# Recognising a Charged Helical Face: A Nanobody Against Prephenate Dehydrogenase

## The target and its site

The target is prephenate dehydrogenase from Pseudoalteromonas, an enzyme of tyrosine biosynthesis; the sequence shown may be only one of its domains. The binder is a nanobody, a single antibody domain that recognises its target mainly through three loops, CDR1, CDR2 and CDR3. The structures and the direction of every change in binding described here were computed, and none has been confirmed by measurement.

Target sequence: MNPVIEQLNNNLQLLYRQALDADSQLDALQKSGHGKFSALFKQEAGFSFEAKRFKPYILDIAADVEILSKQESLDKNKLESTVIKLQKVHQLLANFKNK

Starting nanobody sequence: EVQLVESGGGTVQPGGSLRLSCEVSGTIISISYLGWDRQAPGKQRELVATIFADGSILYADSVKGRFAISRDKDKNTVYLEMNNLKPEDTAVYYCDVVYRPVDEETYDVSWGQGTQVTVSS

In silico complex, binder last:
């Protein structure tokens, strides 16, 4: 397995668990009357959609990594965009936990 | 409003099989994906299988070759066929959906209450 793909998959496994925990906390906050949530990322964060939870973003990145893992020669542009998405989600989850 | 109802859980011997079903109901513009997560006692929830709107499928490595996810679009139902079950597959299995609600441009996530799968000798 390509070492870069292995590293991406390891980071995804960690982020997936963190995303599900964060989404559970968001559900609890919504149920306790803390109002409506806006999208977690504004447009132009590199995602073609907006969502109120973390899981859709993690699965979008997972689909990108699956595509990259099947390539005989890594698409450098897609790899870069995938890493950027992963970094943005990681940062947002870290900020969410510190609140 | 979206509701998910899981069924098909139970207790089986190692090597046995189960088929989980999840019926999705409610007013939805579009579905991005349907899938299954699981959570064993004392462990974090983990992905099991996802089927995307375009029909592509993603499995966790621990279940590849043993589990098969499928969708019946006419019934808005997703299935998980679980074969060659092992004690480590014991968990509560949750169905989930990523969808766009009516009158919204933002995707949301809903999941069911879970169905217990127990694999014990």
């Amino acid at each position: 397995m390509n070492p870069v793909i292995e590293q991406l998959n390891n980071n995804l496994q960690l982020l997936y668990r963190q995303a599900l925990d964060a989404d559970s906390q968001l559900d609890a906050l919504q149920k306790s009357g803390h109002g409506k949530f806006s999208a977690l990322f504004k447009q132009e964060a590199g995602f073609s959609f907006e969502a109120k939870r973390f899981k859709p973003y993690i699965l979008d990145i997972a689909a990108d990594v699956e595509i990259l893992s099947k390539q005989e020669s890594l698409d450098k542009n897609k790899l870069e965009s995938t890493v950027i998405k992963l970094q943005k989600v990681h940062q947002l989850l870290a900020n969410f936990k510190n609140k | 409003e979206v509701q998910l109802v899981e069924s098909g859980g139970g207790t089986v011997q190692p090597g046995g099989s189960l088929r989980l079903s999840c019926e999705v109901s409610g007013t939805i513009i579009s579905i991005s994906y349907l899938g299954w997560d699981r959570q064993a006692p004392g462990k974090q929830r983990e992905l099991v299988a996802t089927i995307f709107a375009d029909g592509s499928i993603l499995y966790a490595d621990s279940v590849k070759g043993r589990f098969a996810i499928s969708r019946d679009k006419d019934k808005n139902t997703v299935y998980l066929e679980m074969n060659n079950l092992k004690p480590e597959d014991t968990a509560v299995y949750y169905c989930d959906v990523v969808y766009r609600p009516v009158d919204e441009e933002t995707y949301d996530v809903s999941w069911g209450q879970g169905t217990q799968v127990t694999v014990s000798s």

Residues are numbered sequentially along each chain as shown, so the nanobody numbers do not follow a standard antibody scheme.

The site on the target combines helical surface with a neighbouring loop. The helices offer Y16, R17, L20, D23, K55, P56, L59, D60, A62, A63 and E66; the loops add A39, S48, F49, E50, A51, K52 and R53. Greasy patches thus lie among charges of both signs, and a binder must satisfy both.

In the starting model, the nanobody's CDR1 residue Y33 packs on target P56 and L59, and T50 of CDR2 also meets L59. CDR3 covers much of the loop: T106 and Y107 lie along A39 to K52, V109 sits against R53 and P56, and E104 forms a salt bridge with K52. Nanobody D37 and D96 both pair with target K55. The framework contributes too, with R45 on L20, L47 on Y16 and W111 on D23 and D27.

## CDR3 along the loop, and CDR2 facing L59

The first variant carries Y107E, in CDR3, and is about an equal predicted binder to the starting design, which stays the running best. Y107 packs on target F49 and A51, while its backbone hydrogen-bonds with the backbone of E50 and K52. E107 keeps all of these contacts. An acidic chain replaces an aromatic one at little predicted cost, perhaps because the backbone bonds do not depend on the side chain's identity.

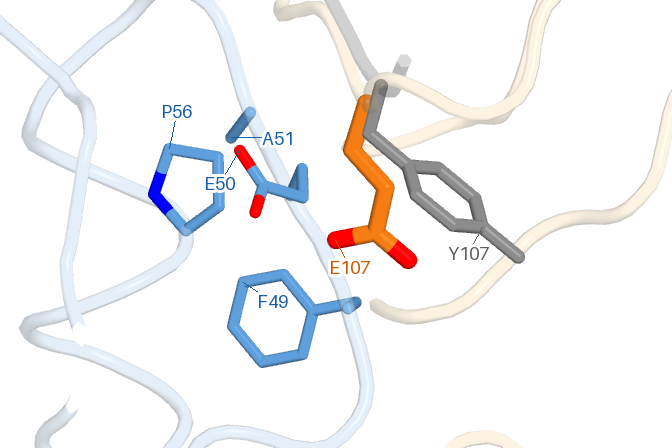
Close-up of Y107E, with the old side chain in gray, the new one in orange and target residues F49, E50, A51 and P56 in blue. Only one of the repeated predictions is pictured each time, with dashes for its possible hydrogen bonds; the discussion ignores those that don't recur across predictions.

Next comes F52Y, in CDR2, and this variant is a better predicted binder than the running best. F52 makes only slight contact with target L59 and A63. Y52 packs on both and adds a side-chain hydrogen bond to the backbone of L59. The likely gain is the hydroxyl group, which lets an aromatic ring satisfy a polar backbone group as well as a greasy surface. Y52 is carried forward.

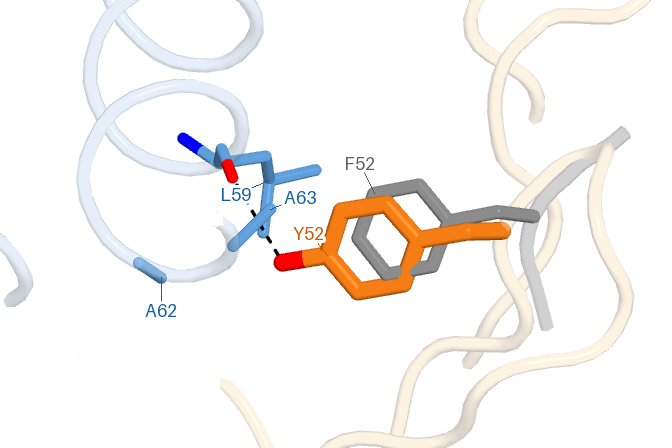
Close-up of F52Y beside target residues L59, A62 and A63.

T106V, in CDR3, gives a variant that ranks level with the running best as a predicted binder, so T106 remains. The threonine packs on target A39, E50, A51 and K52, and the valine packs on the same residues. The two side chains are similar in size, and exchanging a hydroxyl for a methyl group appears to matter little here, which suggests that the threonine's polarity is not doing essential work.

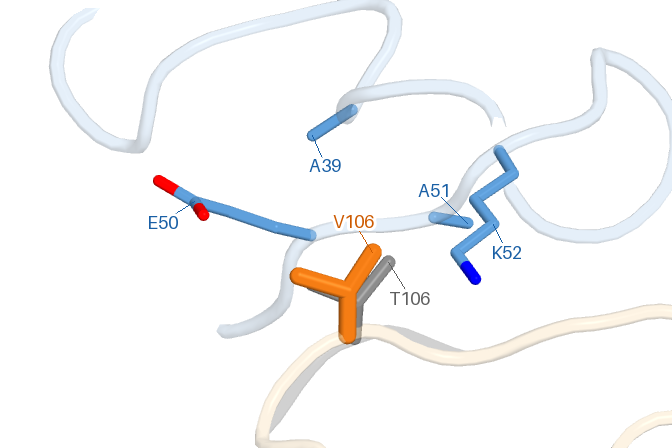
Close-up of T106V with target residues A39, E50, A51 and K52.

With Y107F, the substitution removes only a hydroxyl group, and the variant is neither a better nor a poorer predicted binder. Y107 is kept. F107 still packs on target F49 and A51, and the backbone hydrogen bonds with E50 and K52 persist. Elsewhere, a salt bridge between nanobody E46 and target R17 disappears from the model, without a visible penalty in the ranking. The tyrosine's hydroxyl seems dispensable at this position.

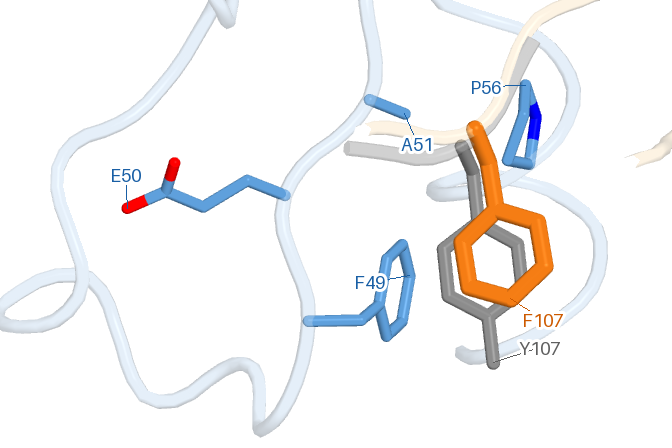
Close-up of Y107F with target residues F49, E50, A51 and P56.

## Positions 58 and 109

The double variant L58M/V109Q changes CDR2 and CDR3 together, and it is a far poorer predicted binder than the running best. Both original residues stay. Before the change, L58 lightly touches target Y16, L59 and A62, while V109 packs on R53 and P56. Afterwards the modelled placement is too uncertain for new contacts to be read. Q109 puts a polar amide where an aliphatic chain had packed, which may be unfavourable, but the pair was changed together and the loss cannot be assigned to either residue.

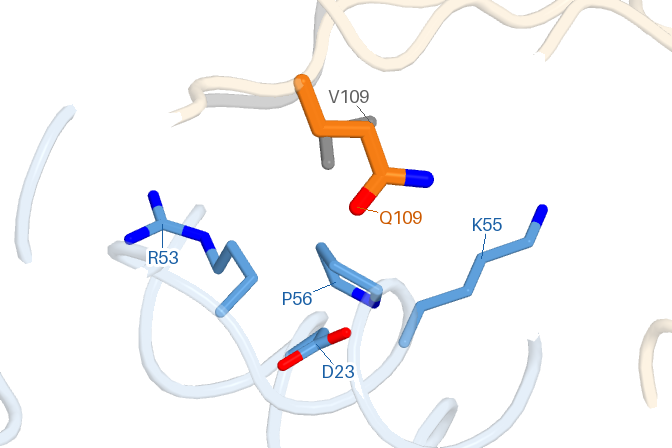
Close-up of V109Q, from the double variant, with target residues D23, R53, K55 and P56.

## CDR1 near F49 and D60

S32R, in CDR1, produces a better predicted binder, and R32 joins Y52 in the running best. S32 has no steady contact with the target. R32 packs on target F49 and forms a salt bridge with D60, so a short polar residue gives way to a long, positively charged one facing an acid. That complementary charge is a plausible source of the gain. Nanobody Y33 also acquires a side-chain hydrogen bond to the backbone of P56, while W111 loses its packing on D23.

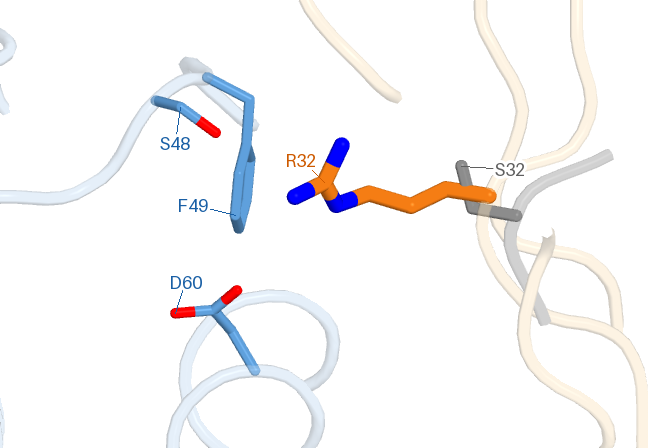
Close-up of S32R with target residues S48, F49 and D60.

## CDR3 beside F49 and A51

Y107W returns to the loop-facing part of CDR3, now with a larger aromatic side chain, and the variant is on a par with the running best as a predicted binder. Y107 stays. W107 retains the packing on target F49 and A51 and the backbone bonds with E50 and K52. The salt bridge between nanobody R32 and target D60 is lost from this model, yet the ranking hardly moves. That is a caution against treating the bridge as the whole explanation for R32's benefit.

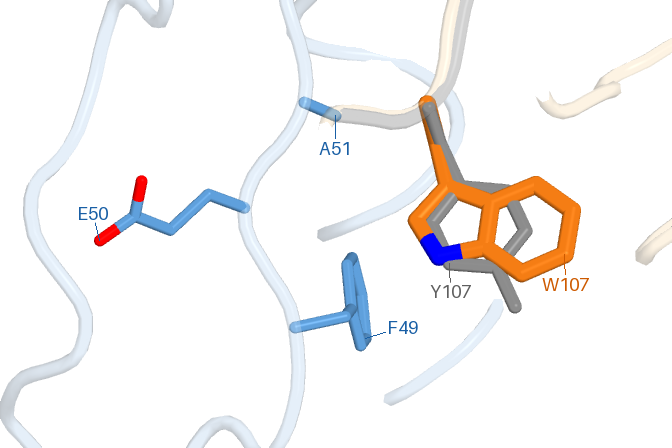
Close-up of Y107W with target residues F49, E50 and A51.

T106I places a larger aliphatic side chain one position earlier, and again the variant is about an equal predicted binder. T106 is retained. In the running best it packs on target A39, A51 and K52; I106 also reaches S38 and E50. The broader contact brings no clear predicted advantage, a reminder that touching more residues does not by itself mean tighter binding.

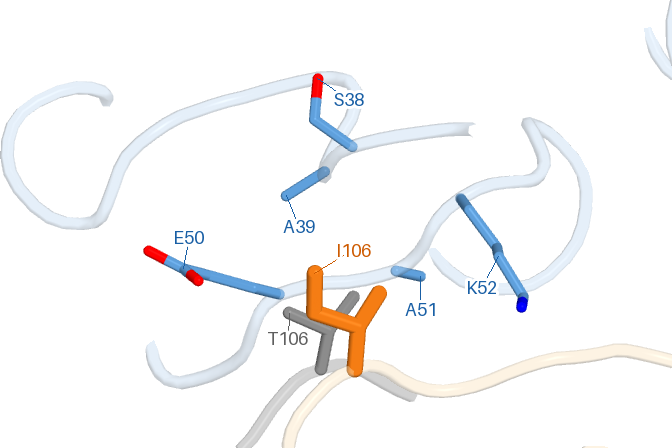
Close-up of T106I with target residues S38, A39, E50, A51 and K52.

## CDR1 position 32 revisited

R32W substitutes a large, neutral aromatic for the arginine, and it makes a poorer predicted binder than the running best, so R32 stays. W32 still packs on target F49, but the salt bridge with D60 is gone, as is the hydrogen bond from nanobody Y33 to the backbone of P56. Aromatic packing alone seems not to compensate for the missing positive charge, although the change at Y33 may contribute.

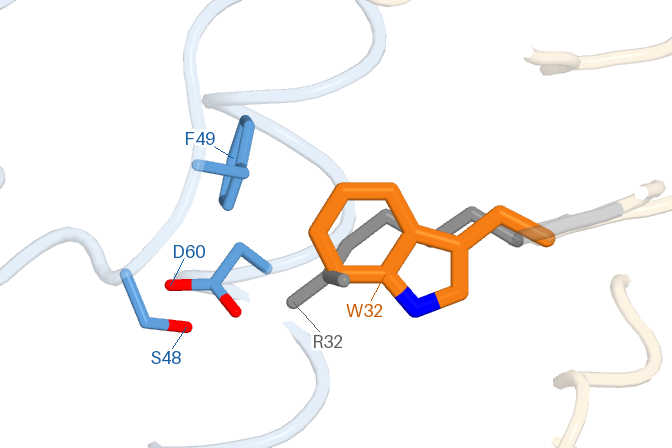
Close-up of R32W with target residues S48, F49 and D60.

The double variant R32Y/L58N alters CDR1 and CDR2 at once, and it is a much poorer predicted binder. Neither substitution is kept. R32 had packed on target F49 and paired with D60, while L58 only grazed A62 and E66. The new model is not settled enough to show what Y32 and N58 touch. Losing a charge at one position and greasy character at the other could both hurt, but this variant cannot separate them.

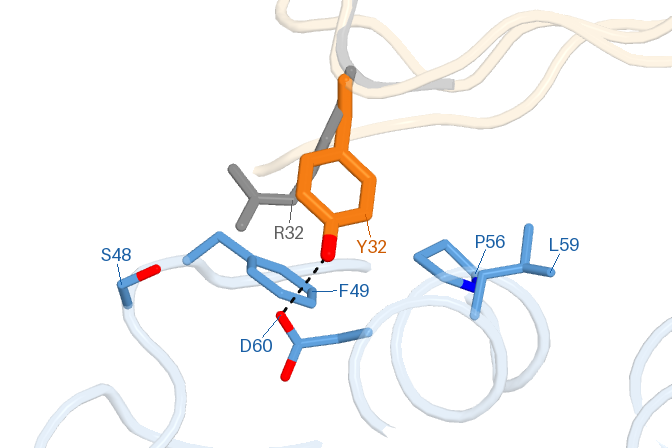
Close-up of R32Y, from the double variant, with target residues S48, F49, P56, L59 and D60.

## CDR3 from E104 to V109

Y107I trades the aromatic ring for a branched aliphatic chain, and the variant matches the running best as a predicted binder. Y107 remains. I107 keeps the contacts with target F49 and A51 and the backbone bonds with E50 and K52, and adds packing on P56. Nanobody W111 regains contact with D23, while the hydrogen bonds from Y33 to the P56 backbone and from D37 to Y16 are lost. These mixed changes offer no single explanation, but they fit a position that tolerates many side chains.

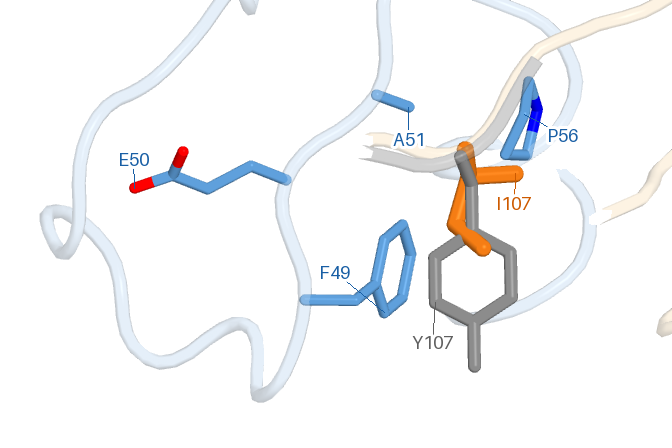
Close-up of Y107I with target residues F49, E50, A51 and P56.

E104Q neutralises an acidic side chain while nearly preserving its size, and the variant is again a roughly equal predicted binder. E104 is kept. Its salt bridge with target K52 becomes a hydrogen bond from Q104 to the same lysine. A polar partner for K52 appears to suffice here, with the full negative charge adding little that the prediction can detect.

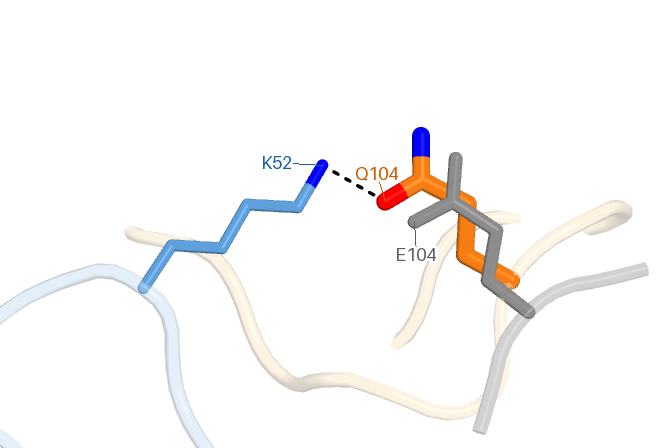
Close-up of E104Q with target residue K52.

V109L lengthens an aliphatic side chain in CDR3, and it yields a better predicted binder. L109 is carried forward with Y52 and R32. V109 packs on target R53 and P56; L109 packs on D23, R53 and K55, and nanobody W111 regains its contact with D23. The leucine's extra reach probably lets it cover more of the nonpolar portions of these long, charged side chains.

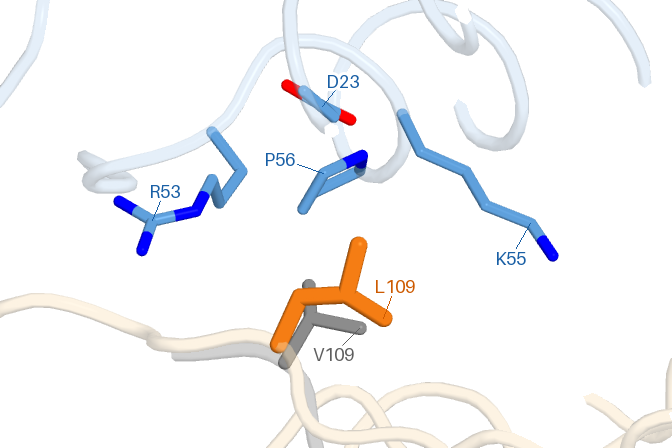
Close-up of V109L with target residues D23, R53, K55 and P56.

T106P introduces a ring that restricts the backbone, yet the variant is indistinguishable from the running best as a predicted binder. T106 stays. P106 packs on target A39, E50, A51 and K52, just as the threonine does. The salt bridge between nanobody E104 and target K52 drops out, without a clear cost. Together with the result for E104Q, this suggests that the bridge is not critical.

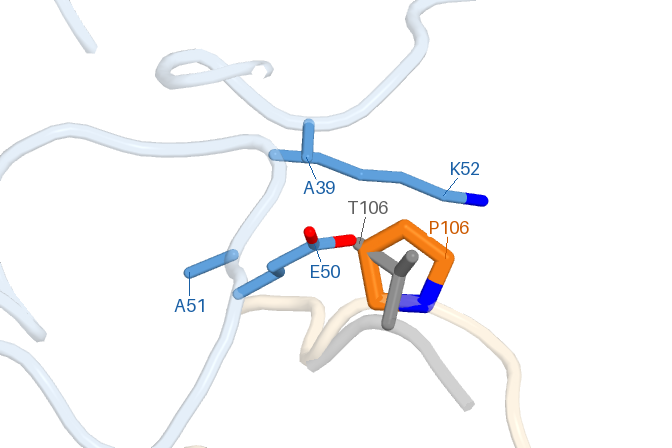
Close-up of T106P with target residues A39, E50, A51 and K52.

## CDR2 and CDR3 changed together

The double variant L58I/T106V is a better predicted binder than the running best, and both substitutions are carried forward. L58 only brushes target A62 and E66, whereas I58 packs on them. V106 keeps the threonine's contacts with A39, E50, A51 and K52. Nanobody W111 shifts from D23 to L20 and K55. T106V alone made no clear difference in an earlier background, which hints that I58 matters more, but I58 was not tested alone and the benefit belongs to the pair.

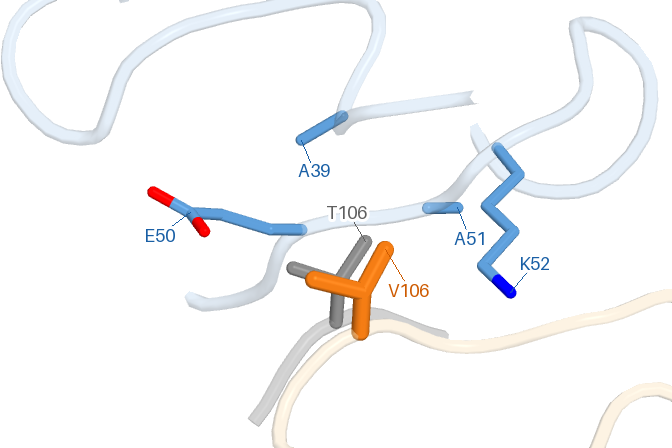
Close-up of T106V, from the double variant, with target residues A39, E50, A51 and K52.

## Position 109 with an aromatic side chain

L109F replaces a flexible aliphatic chain with a rigid aromatic ring, and the result is a far poorer predicted binder. L109 stays. F109 still packs on target R53 and K55, so its direct contacts do not explain the size of the drop. Nanobody Y33 loses its hydrogen bond to the P56 backbone, and W111 loses its contact with K55. The ring's bulk and shape may suit this spot badly, but that remains an inference.

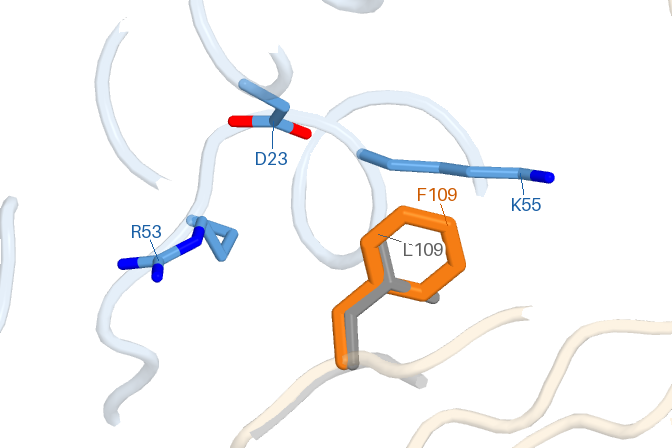
Close-up of L109F with target residues D23, R53 and K55.

## The best design

The overall best is the design carrying S32R, F52Y, L58I, T106V and V109L. It is a far better predicted binder than the starting nanobody, and its interface is modelled with confidence.

Best nanobody sequence: EVQLVESGGGTVQPGGSLRLSCEVSGTIISIRYLGWDRQAPGKQRELVATIYADGSIIYADSVKGRFAISRDKDKNTVYLEMNNLKPEDTAVYYCDVVYRPVDEEVYDLSWGQGTQVTVSS

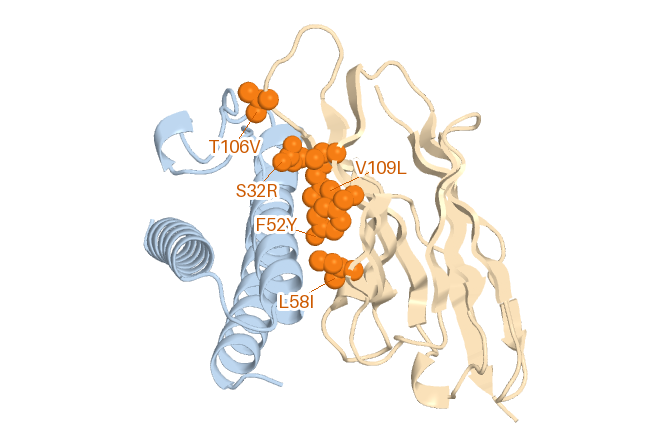
The whole final complex, with the target in pale blue, the binder in pale orange and the side chains that differ from the start as orange spheres.

## What this target wants from a binder

The predictions favor a binder that matches both the greasy and the charged features of this site. At position 32, they favor a long, positively charged side chain that can lie on target F49 and reach D60. Serine and tryptophan both rank lower there, though the bridge to D60 is not the whole story. At position 52, an aromatic ring with a hydroxyl is preferred, able to pack on L59 and A63 and bond to the L59 backbone.

Position 109 calls for a mid-sized aliphatic side chain against R53 and K55. Leucine ranks above valine, phenylalanine is strongly disfavored, and glutamine is suspect, although it was tried only alongside another change. At position 58, isoleucine is promising for packing on A62 and E66, with the same reservation; methionine and asparagine appeared only in poorly ranked pairs.

CDR3 positions 106 and 107 are more forgiving. Threonine, valine, isoleucine and proline perform similarly at 106 when changed alone, as do tyrosine, glutamate, phenylalanine, tryptophan and isoleucine at 107, where the backbone bonds to E50 and K52 persist throughout. At 104, either glutamate or glutamine can partner K52.

Nanobody D37 and D96 pair with target K55 in the final model, and Y33 meets P56 and L59. None of these was varied, so their importance is plausible but untested. The predictions advise against giving up the positive charge at 32 or forcing an aromatic ring into 109, and against assuming that more contacts, or one more salt bridge, must mean a better binder.